# Side-chain swaps in a minibinder against a Paraflavitalea PorT family protein

The starting design was a 66-residue helical minibinder that lay across the strands of its target, a PorT family protein from Paraflavitalea, using its first and third helices. All structures and effects on binding described here were computed by a predictive model, not measured.

Target sequence: MKKIFLMVLCAASFLAGQAQVKLGVKSGFNLANISGDVSNNDMKLSFHVGGFANIPLVDRFSLQPEFVFSRQGAKFDDEGDDTKLRLNYLNVPVLGQYNDPSGFYAETGPQFGFLINAKVKEDGRVHGVSSAYKSLDISWAFGAGYRVTNEASIGLRWNLGLTDVSDYAGKIRNSVLQIGVAYTLGTF

Starting design: MAEEIIQAIIDLIDFLQVDEDEDPEEYKKYKKKYKKSAERLIKKLKKKDPLLAKIVQIHTNIVFSQ

Here is the predicted structure of the unmutated complex.
Amino acid sequence: MKKIFLMVLCAASFLAGQAQVKLGVKSGFNLANISGDVSNNDMKLSFHVGGFANIPLVDRFSLQPEFVFSRQGAKFDDEGDDTKLRLNYLNVPVLGQYNDPSGFYAETGPQFGFLINAKVKEDGRVHGVSSAYKSLDISWAFGAGYRVTNEASIGLRWNLGLTDVSDYAGKIRNSVLQIGVAYTLGTF
Amino acid sequence: MAEEIIQAIIDLIDFLQVDEDEDPEEYKKYKKKYKKSAERLIKKLKKKDPLLAKIVQIHTNIVFSQ
Repeated sequence: MKKIFLMVLCAASFLAGQAQVKLGVKSGFNLANISGDVSNNDMKLSFHVGGFANIPLVDRFSLQPEFVFSRQGAKFDDEGDDTKLRLNYLNVPVLGQYNDPSGFYAETGPQFGFLINAKVKEDGRVHGVSSAYKSLDISWAFGAGYRVTNEASIGLRWNLGLTDVSDYAGKIRNSVLQIGVAYTLGTF
Repeated sequence: MAEEIIQAIIDLIDFLQVDEDEDPEEYKKYKKKYKKSAERLIKKLKKKDPLLAKIVQIHTNIVFSQ
């Protein structure tokens, strides 16, 4: 994880060195769930943290690749027992953005998620279940936010899972609402 | 400021790789390391942007509640 994060920062810095690219970090909350062949599941509060490069295009448009650790999954309430599915991903969204002069922005684009591990937390115990889930998750992101200062923004993003992430006969997809902040570290 | 942010994120990533039930001693070590760097970042942010500092504090609290 740490080596991958640093490698991604290095790659983004190389790309930034060729243009007026903004490099930054982002962090926030996930309201994560799953849909499909599943029952008794409910939204789970978790978090994300990562980095981004913002690449200005023409006029008001920009391209924003990101590398984000994202804890996802769902809660299951079965007869008063709480079971939590924990799906840890490295997400690589590649978003196109429209940037209004007021500071508002809207964004959309594909997201490629790579499963780091999967665990089930039940009665205070944690069990690995990574073999039950596929390594690749493809989703589409839709978001909007506001650039509060030259460095800081707040945003809301919905990641709509498009592919089955189950390695069983049933089909499930991620659905994650993200609320967070982004902070620009520098322009290069 | 950028240095404190990056260090807090590195420490968070290290902490996230360790599970308390699987390795309690390493969990304590990385939790303490992340807590220290997060507190340093929050202190510095309070001087410059108190609202952002509060948001980072809330995020840190949620991370520890996981």

In binder helix 1, I5, I6, I9, L12 and L16 covered a hydrophobic stretch formed by target V25, F47, V49, F69, Y183 and L185. In helix 3, L52 and I55 met target V181, while I58, H59 and I62 gathered around target F29. Polar contacts included hydrogen bonds from binder H59 to target S27 and G28, and salt bridges from binder loop residue D19 to target R86 and K119.

Each mutant carried one or two swaps in the binder and was compared with the working design, the best one up to that point.

## V63E

The V63E mutant was less likely to bind than the starting design, by the model. Binder V63, in helix 3, had rested against target F47, and with glutamate there the binder could not be placed reliably. A charged group is probably a poor partner for this aromatic surface.

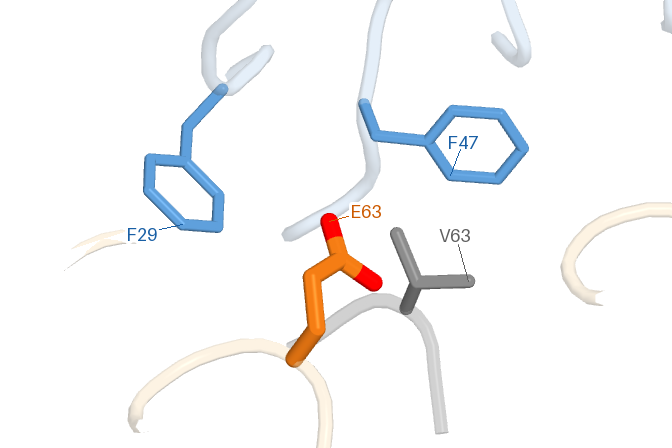
Binder swap V63E near target F29 and F47, with the old side chain in gray, the new one in orange and target residues in blue. Each close-up shows one of several predicted models, with close polar atoms joined by dashes; some don't hold up in repeat predictions, and the text doesn't count them.

## L16P and V63F

Together, L16P and V63F gave a mutant that scored below the starting design. Binder L16 in helix 1 had touched target F47 and F69, and V63 had touched F47, but the mutant had no dependable docked position. Proline can disrupt a helix and phenylalanine needs more room than valine, so either swap could have been responsible.

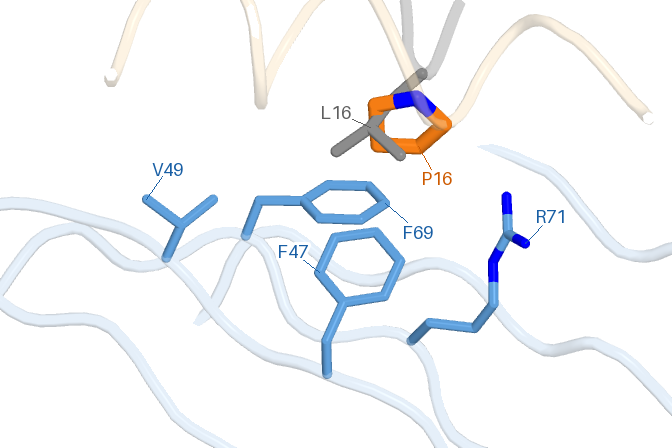
Binder swap L16P with target F47, V49, F69 and R71.

## L12F

L12F was expected to make a weaker binder. The leucine, in helix 1, had lain against target V49, whereas the mutant's placement was uncertain. Since both side chains are hydrophobic, the size or shape of the ring was the likelier problem.

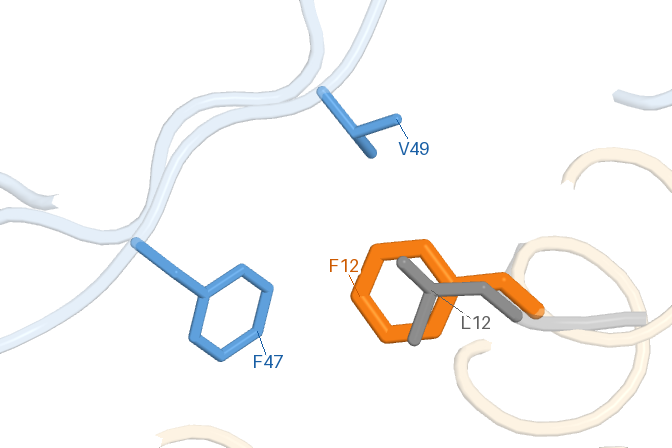
Binder swap L12F with target F47 and V49.

## I62F

The I62F mutant scored far above the starting design and became the working design. Isoleucine at this helix 3 position had reached target F29 and L45. Phenylalanine kept both and extended to S46 and F47, suggesting that a ring filled the space between the target's aromatic side chains more completely. The gain came even though binder Q66 lost its contacts with target L45 and S46, and Q17 its contact with target M1.

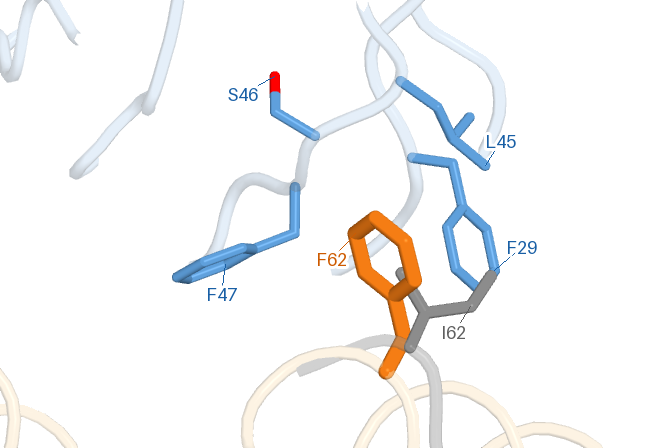
Binder swap I62F with target F29, L45, S46 and F47.

## I55W

Adding I55W made binding much more likely, by the model, and the swap was carried forward alongside F62. In helix 3, I55 had touched only target V181. Tryptophan spread over G28, F29, G180 and V181 and formed a hydrogen bond to S27, while binder I58 regained contact with F29. Glycines have no side chain, so target G28 and G180 plausibly left a hollow that a broad, flat ring could occupy.

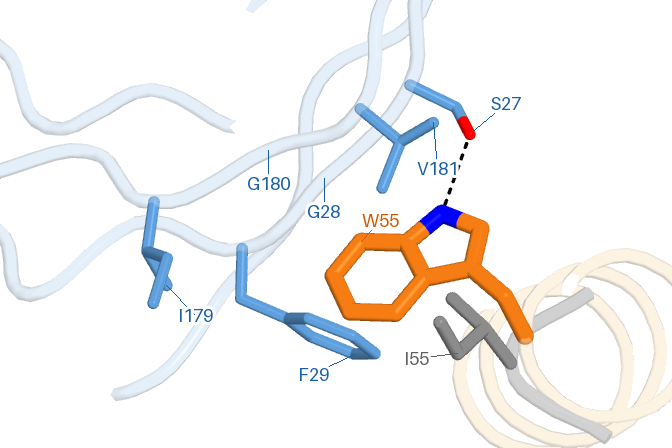
Binder swap I55W with target S27, G28, F29, I179, G180 and V181.

## D19I and K48V

The mutant combining D19I and K48V was predicted to be a far weaker binder than the working design. Loop residue D19 had formed a salt bridge with target K119, while K48 in helix 2 had only grazed target Y183. The model found no convincing arrangement for the new complex. Loss of the salt bridge was a reasonable suspect, although neither swap was tested alone.

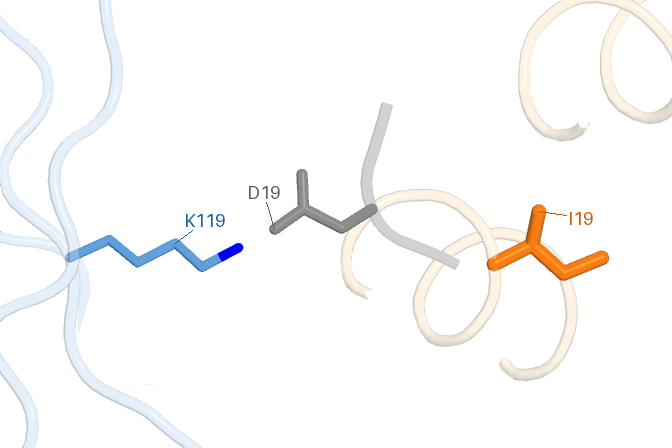
Binder swap D19I beside target K119, with the mutant overlaid on the earlier design's pose.

## L52I

L52I left the predicted binding about the same and was not kept. The leucine in helix 3 had leaned on target Y183, whereas isoleucine made only faint contact with A152 and V181. Binder W55 gained a hydrogen bond to the backbone of target S27. The Y183 contact from position 52 therefore appeared dispensable.

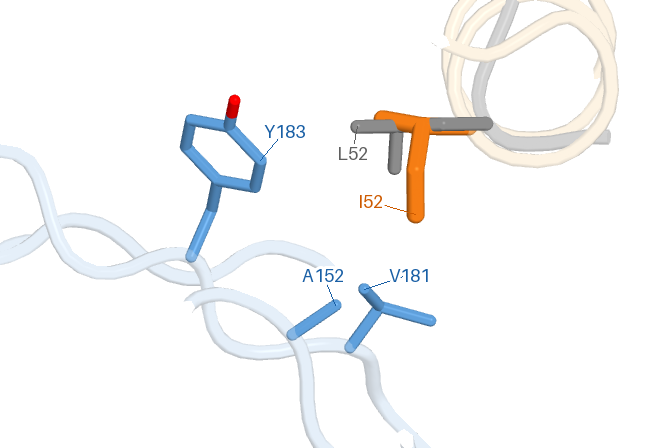
Binder swap L52I with target A152, V181 and Y183.

## D14E and W55F

With D14E and W55F, the mutant scored level with the working design, which was retained. In helix 1, glutamate did not maintain the salt bridge that D14 had made with target K2. Phenylalanine at binder position 55 touched target S27, F29 and V181, but lacked tryptophan's hydrogen bond and its contacts with the glycines. Binder I58 also lost touch with F29. These losses carried no evident net cost.

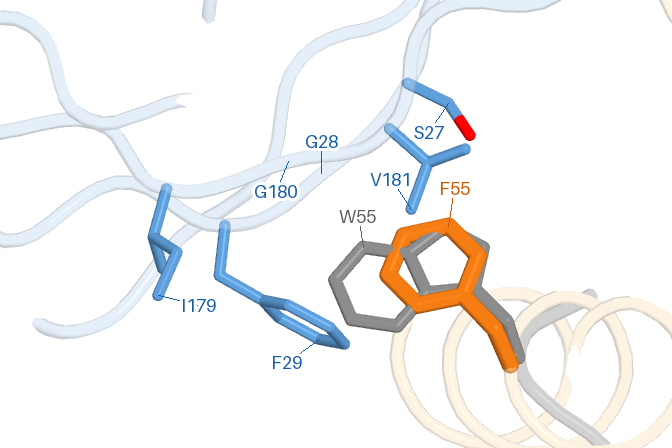
Binder swap W55F with target S27, G28, F29, I179, G180 and V181.

## L16Y and F62M

The L16Y and F62M pair was about as likely to bind as the working design, by the model, and was set aside. Binder M62 kept target F29, L45 and S46 but did not reach F47. Y16 held on to F47, exchanged F69 for N88, and made a backbone hydrogen bond to target R71.

Nearby, binder L12 gained target F47, I13 gained F69 and Q17 made a backbone hydrogen bond to K119, while I5 lost L185. Gains around helix 1 may have offset a loss at position 62, or both swaps may have been neutral.

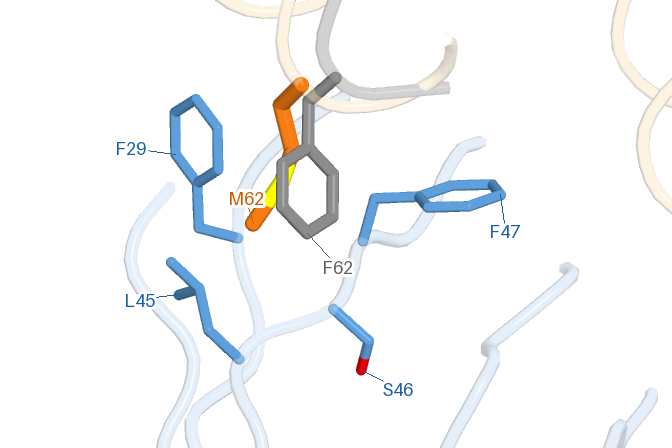
Binder swap F62M with target F29, L45, S46 and F47.

## W55F

On its own, W55F scored about the same as the working design, so tryptophan stayed. The smaller ring again lay against target S27, F29 and V181, without the hydrogen bond or the glycine contacts, and binder I58 again left F29. This suggested that the earlier gain at position 55 came mainly from an aromatic ring reaching target F29, with little owed to the hydrogen bond.

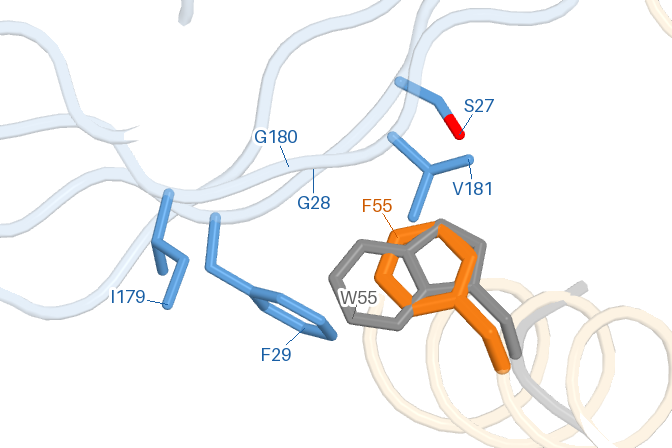
Binder swap W55F, made alone, with target S27, G28, F29, I179, G180 and V181.

## L12H

L12H produced a mutant expected to bind more weakly than the working design. Histidine kept the leucine's contact with target V49 and added F47, and binder E22 gained a salt bridge with target K119. The added contacts did not explain the decline. Taken with L12F, the result suggested that this site suited a flexible aliphatic side chain better than a ring, whether polar or not.

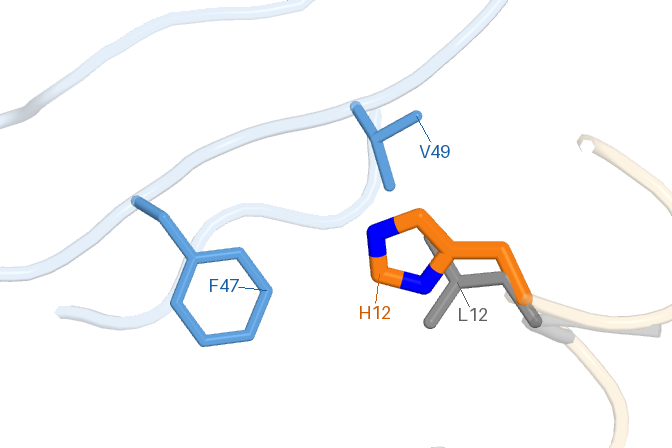
Binder swap L12H with target F47 and V49.

## I58Y

Predicted binding was essentially unchanged by I58Y, which was not adopted. The isoleucine in helix 3 had sat against target F29, but tyrosine only brushed it, while binder I10 picked up target K2. Unlike the rings at positions 55 and 62, this one found no additional surface to cover.

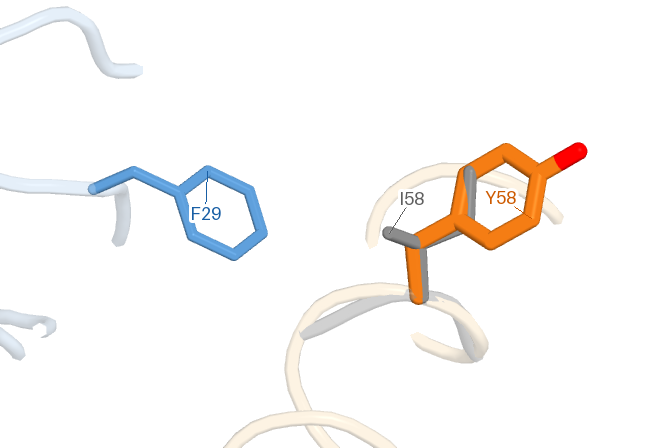
Binder swap I58Y with target F29.

## L16G and V18L

The mutant with L16G and V18L scored above the working design and replaced it. Glycine gave up the leucine's contacts with target F47 and F69 and made a backbone hydrogen bond to R71. In the adjoining loop, V18 had had no consistent partner, and L18 only skimmed target R86 and K119.

Binder L12 gained target F47, I13 gained F69 and Q17 made a backbone hydrogen bond to N117, while I58 lost F29. The end of helix 1 seemed to have resettled, with neighbors taking over the former contacts of L16. Similar changes had accompanied Y16, so they did not require glycine, and the improvement could not be assigned to either swap alone.

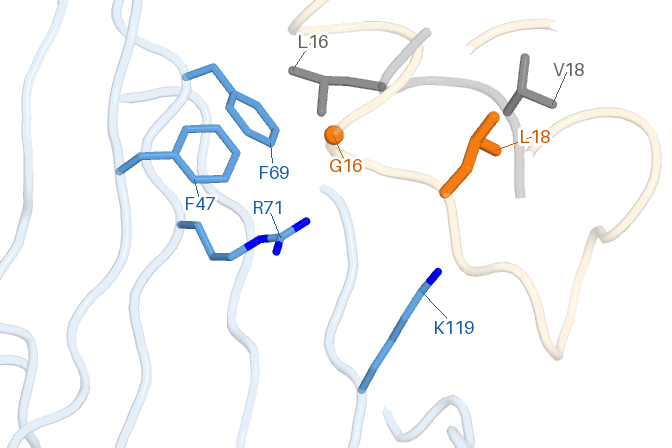
Binder swaps L16G and V18L with target F47, F69, R71 and K119.

## L12F and H59L

Combining L12F with H59L lowered the modelled likelihood of binding relative to the new working design. Binder F12 touched target F47 and V49, as leucine had. In helix 3, L59 stayed against target S27, G28 and F29, but lost the histidine's contact with F47 and its hydrogen bonds to the backbones of G28 and H48.

Binder Q17, D19 and E22 also lost links to target N117, K119 and G128, respectively, though new contacts formed with V49, F69 and G124. Leucine's inability to form side-chain hydrogen bonds may have mattered, but L12F had already been unfavorable alone.

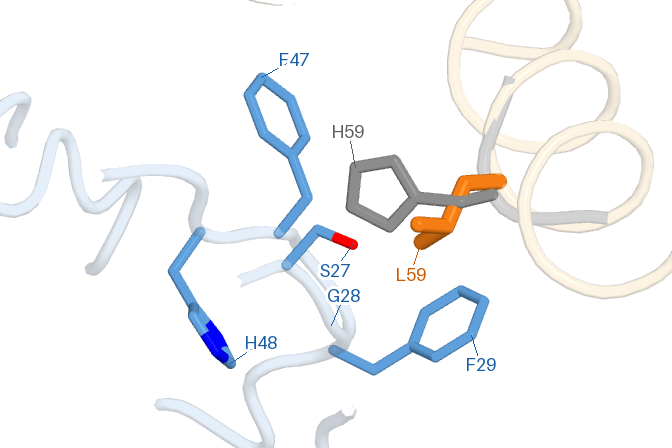
Binder swap H59L with target S27, G28, F29, F47 and H48.

## E22Y and Q66T

E22Y with Q66T was expected to bind about as well as the working design, and neither swap was kept. In the binder loop, E22 had made a salt bridge with target K119 and a hydrogen bond to the backbone of G128. Tyrosine instead lay against K119, V126 and G128, while binder D23 took up a salt bridge with K119, possibly compensating. At the binder's C-terminus, T66 traded contact with target F47 for a hydrogen bond to R71.

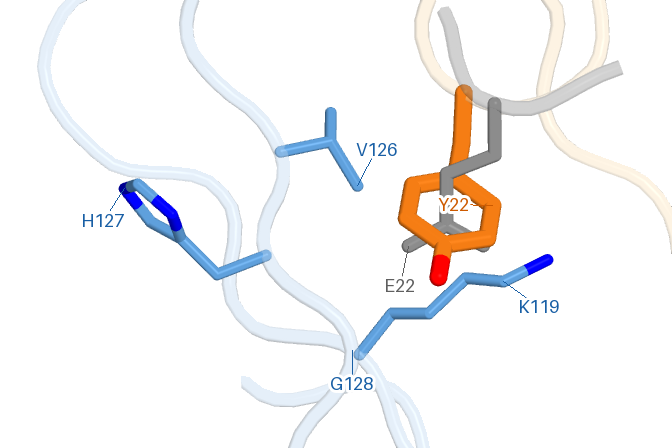
Binder swap E22Y with target K119, V126, H127 and G128.

## The final design

The best design carried L16G, V18L, I55W and I62F. It scored far above the starting design, and its interface was predicted with confidence.

Final design: MAEEIIQAIIDLIDFGQLDEDEDPEEYKKYKKKYKKSAERLIKKLKKKDPLLAKWVQIHTNFVFSQ

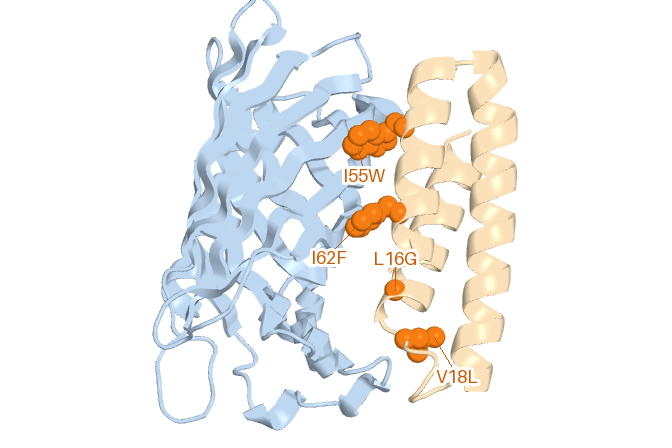
The final complex, with the target in pale blue, the binder in pale orange and the side chains that differ from the start as orange spheres.

## What the predictions favor for this target

The predictions favored aromatic binder side chains around target F29: phenylalanine at position 62, reaching toward F47, and tryptophan or phenylalanine at 55, beside V181. Between them, binder H59 supplied hydrogen bonds to the target backbone, though its value was not isolated. Swaps at 52 and 58 made little difference.

Along helix 1, aliphatic I5, I6, I9, L12 and I13 covered the target's hydrophobic strands, and leucine was preferred to either ring tried at 12. Glycine at 16, paired with leucine at 18, was favored, with the binder backbone bonding to target R71, N117 and K119. Acidic binder loop residues complemented target R86 and K119.

The swaps to avoid, by the model, were phenylalanine or histidine at 12 and glutamate in place of the small hydrophobic V63. The pairs L16P with V63F, L12F with H59L, and especially D19I with K48V were also disfavored.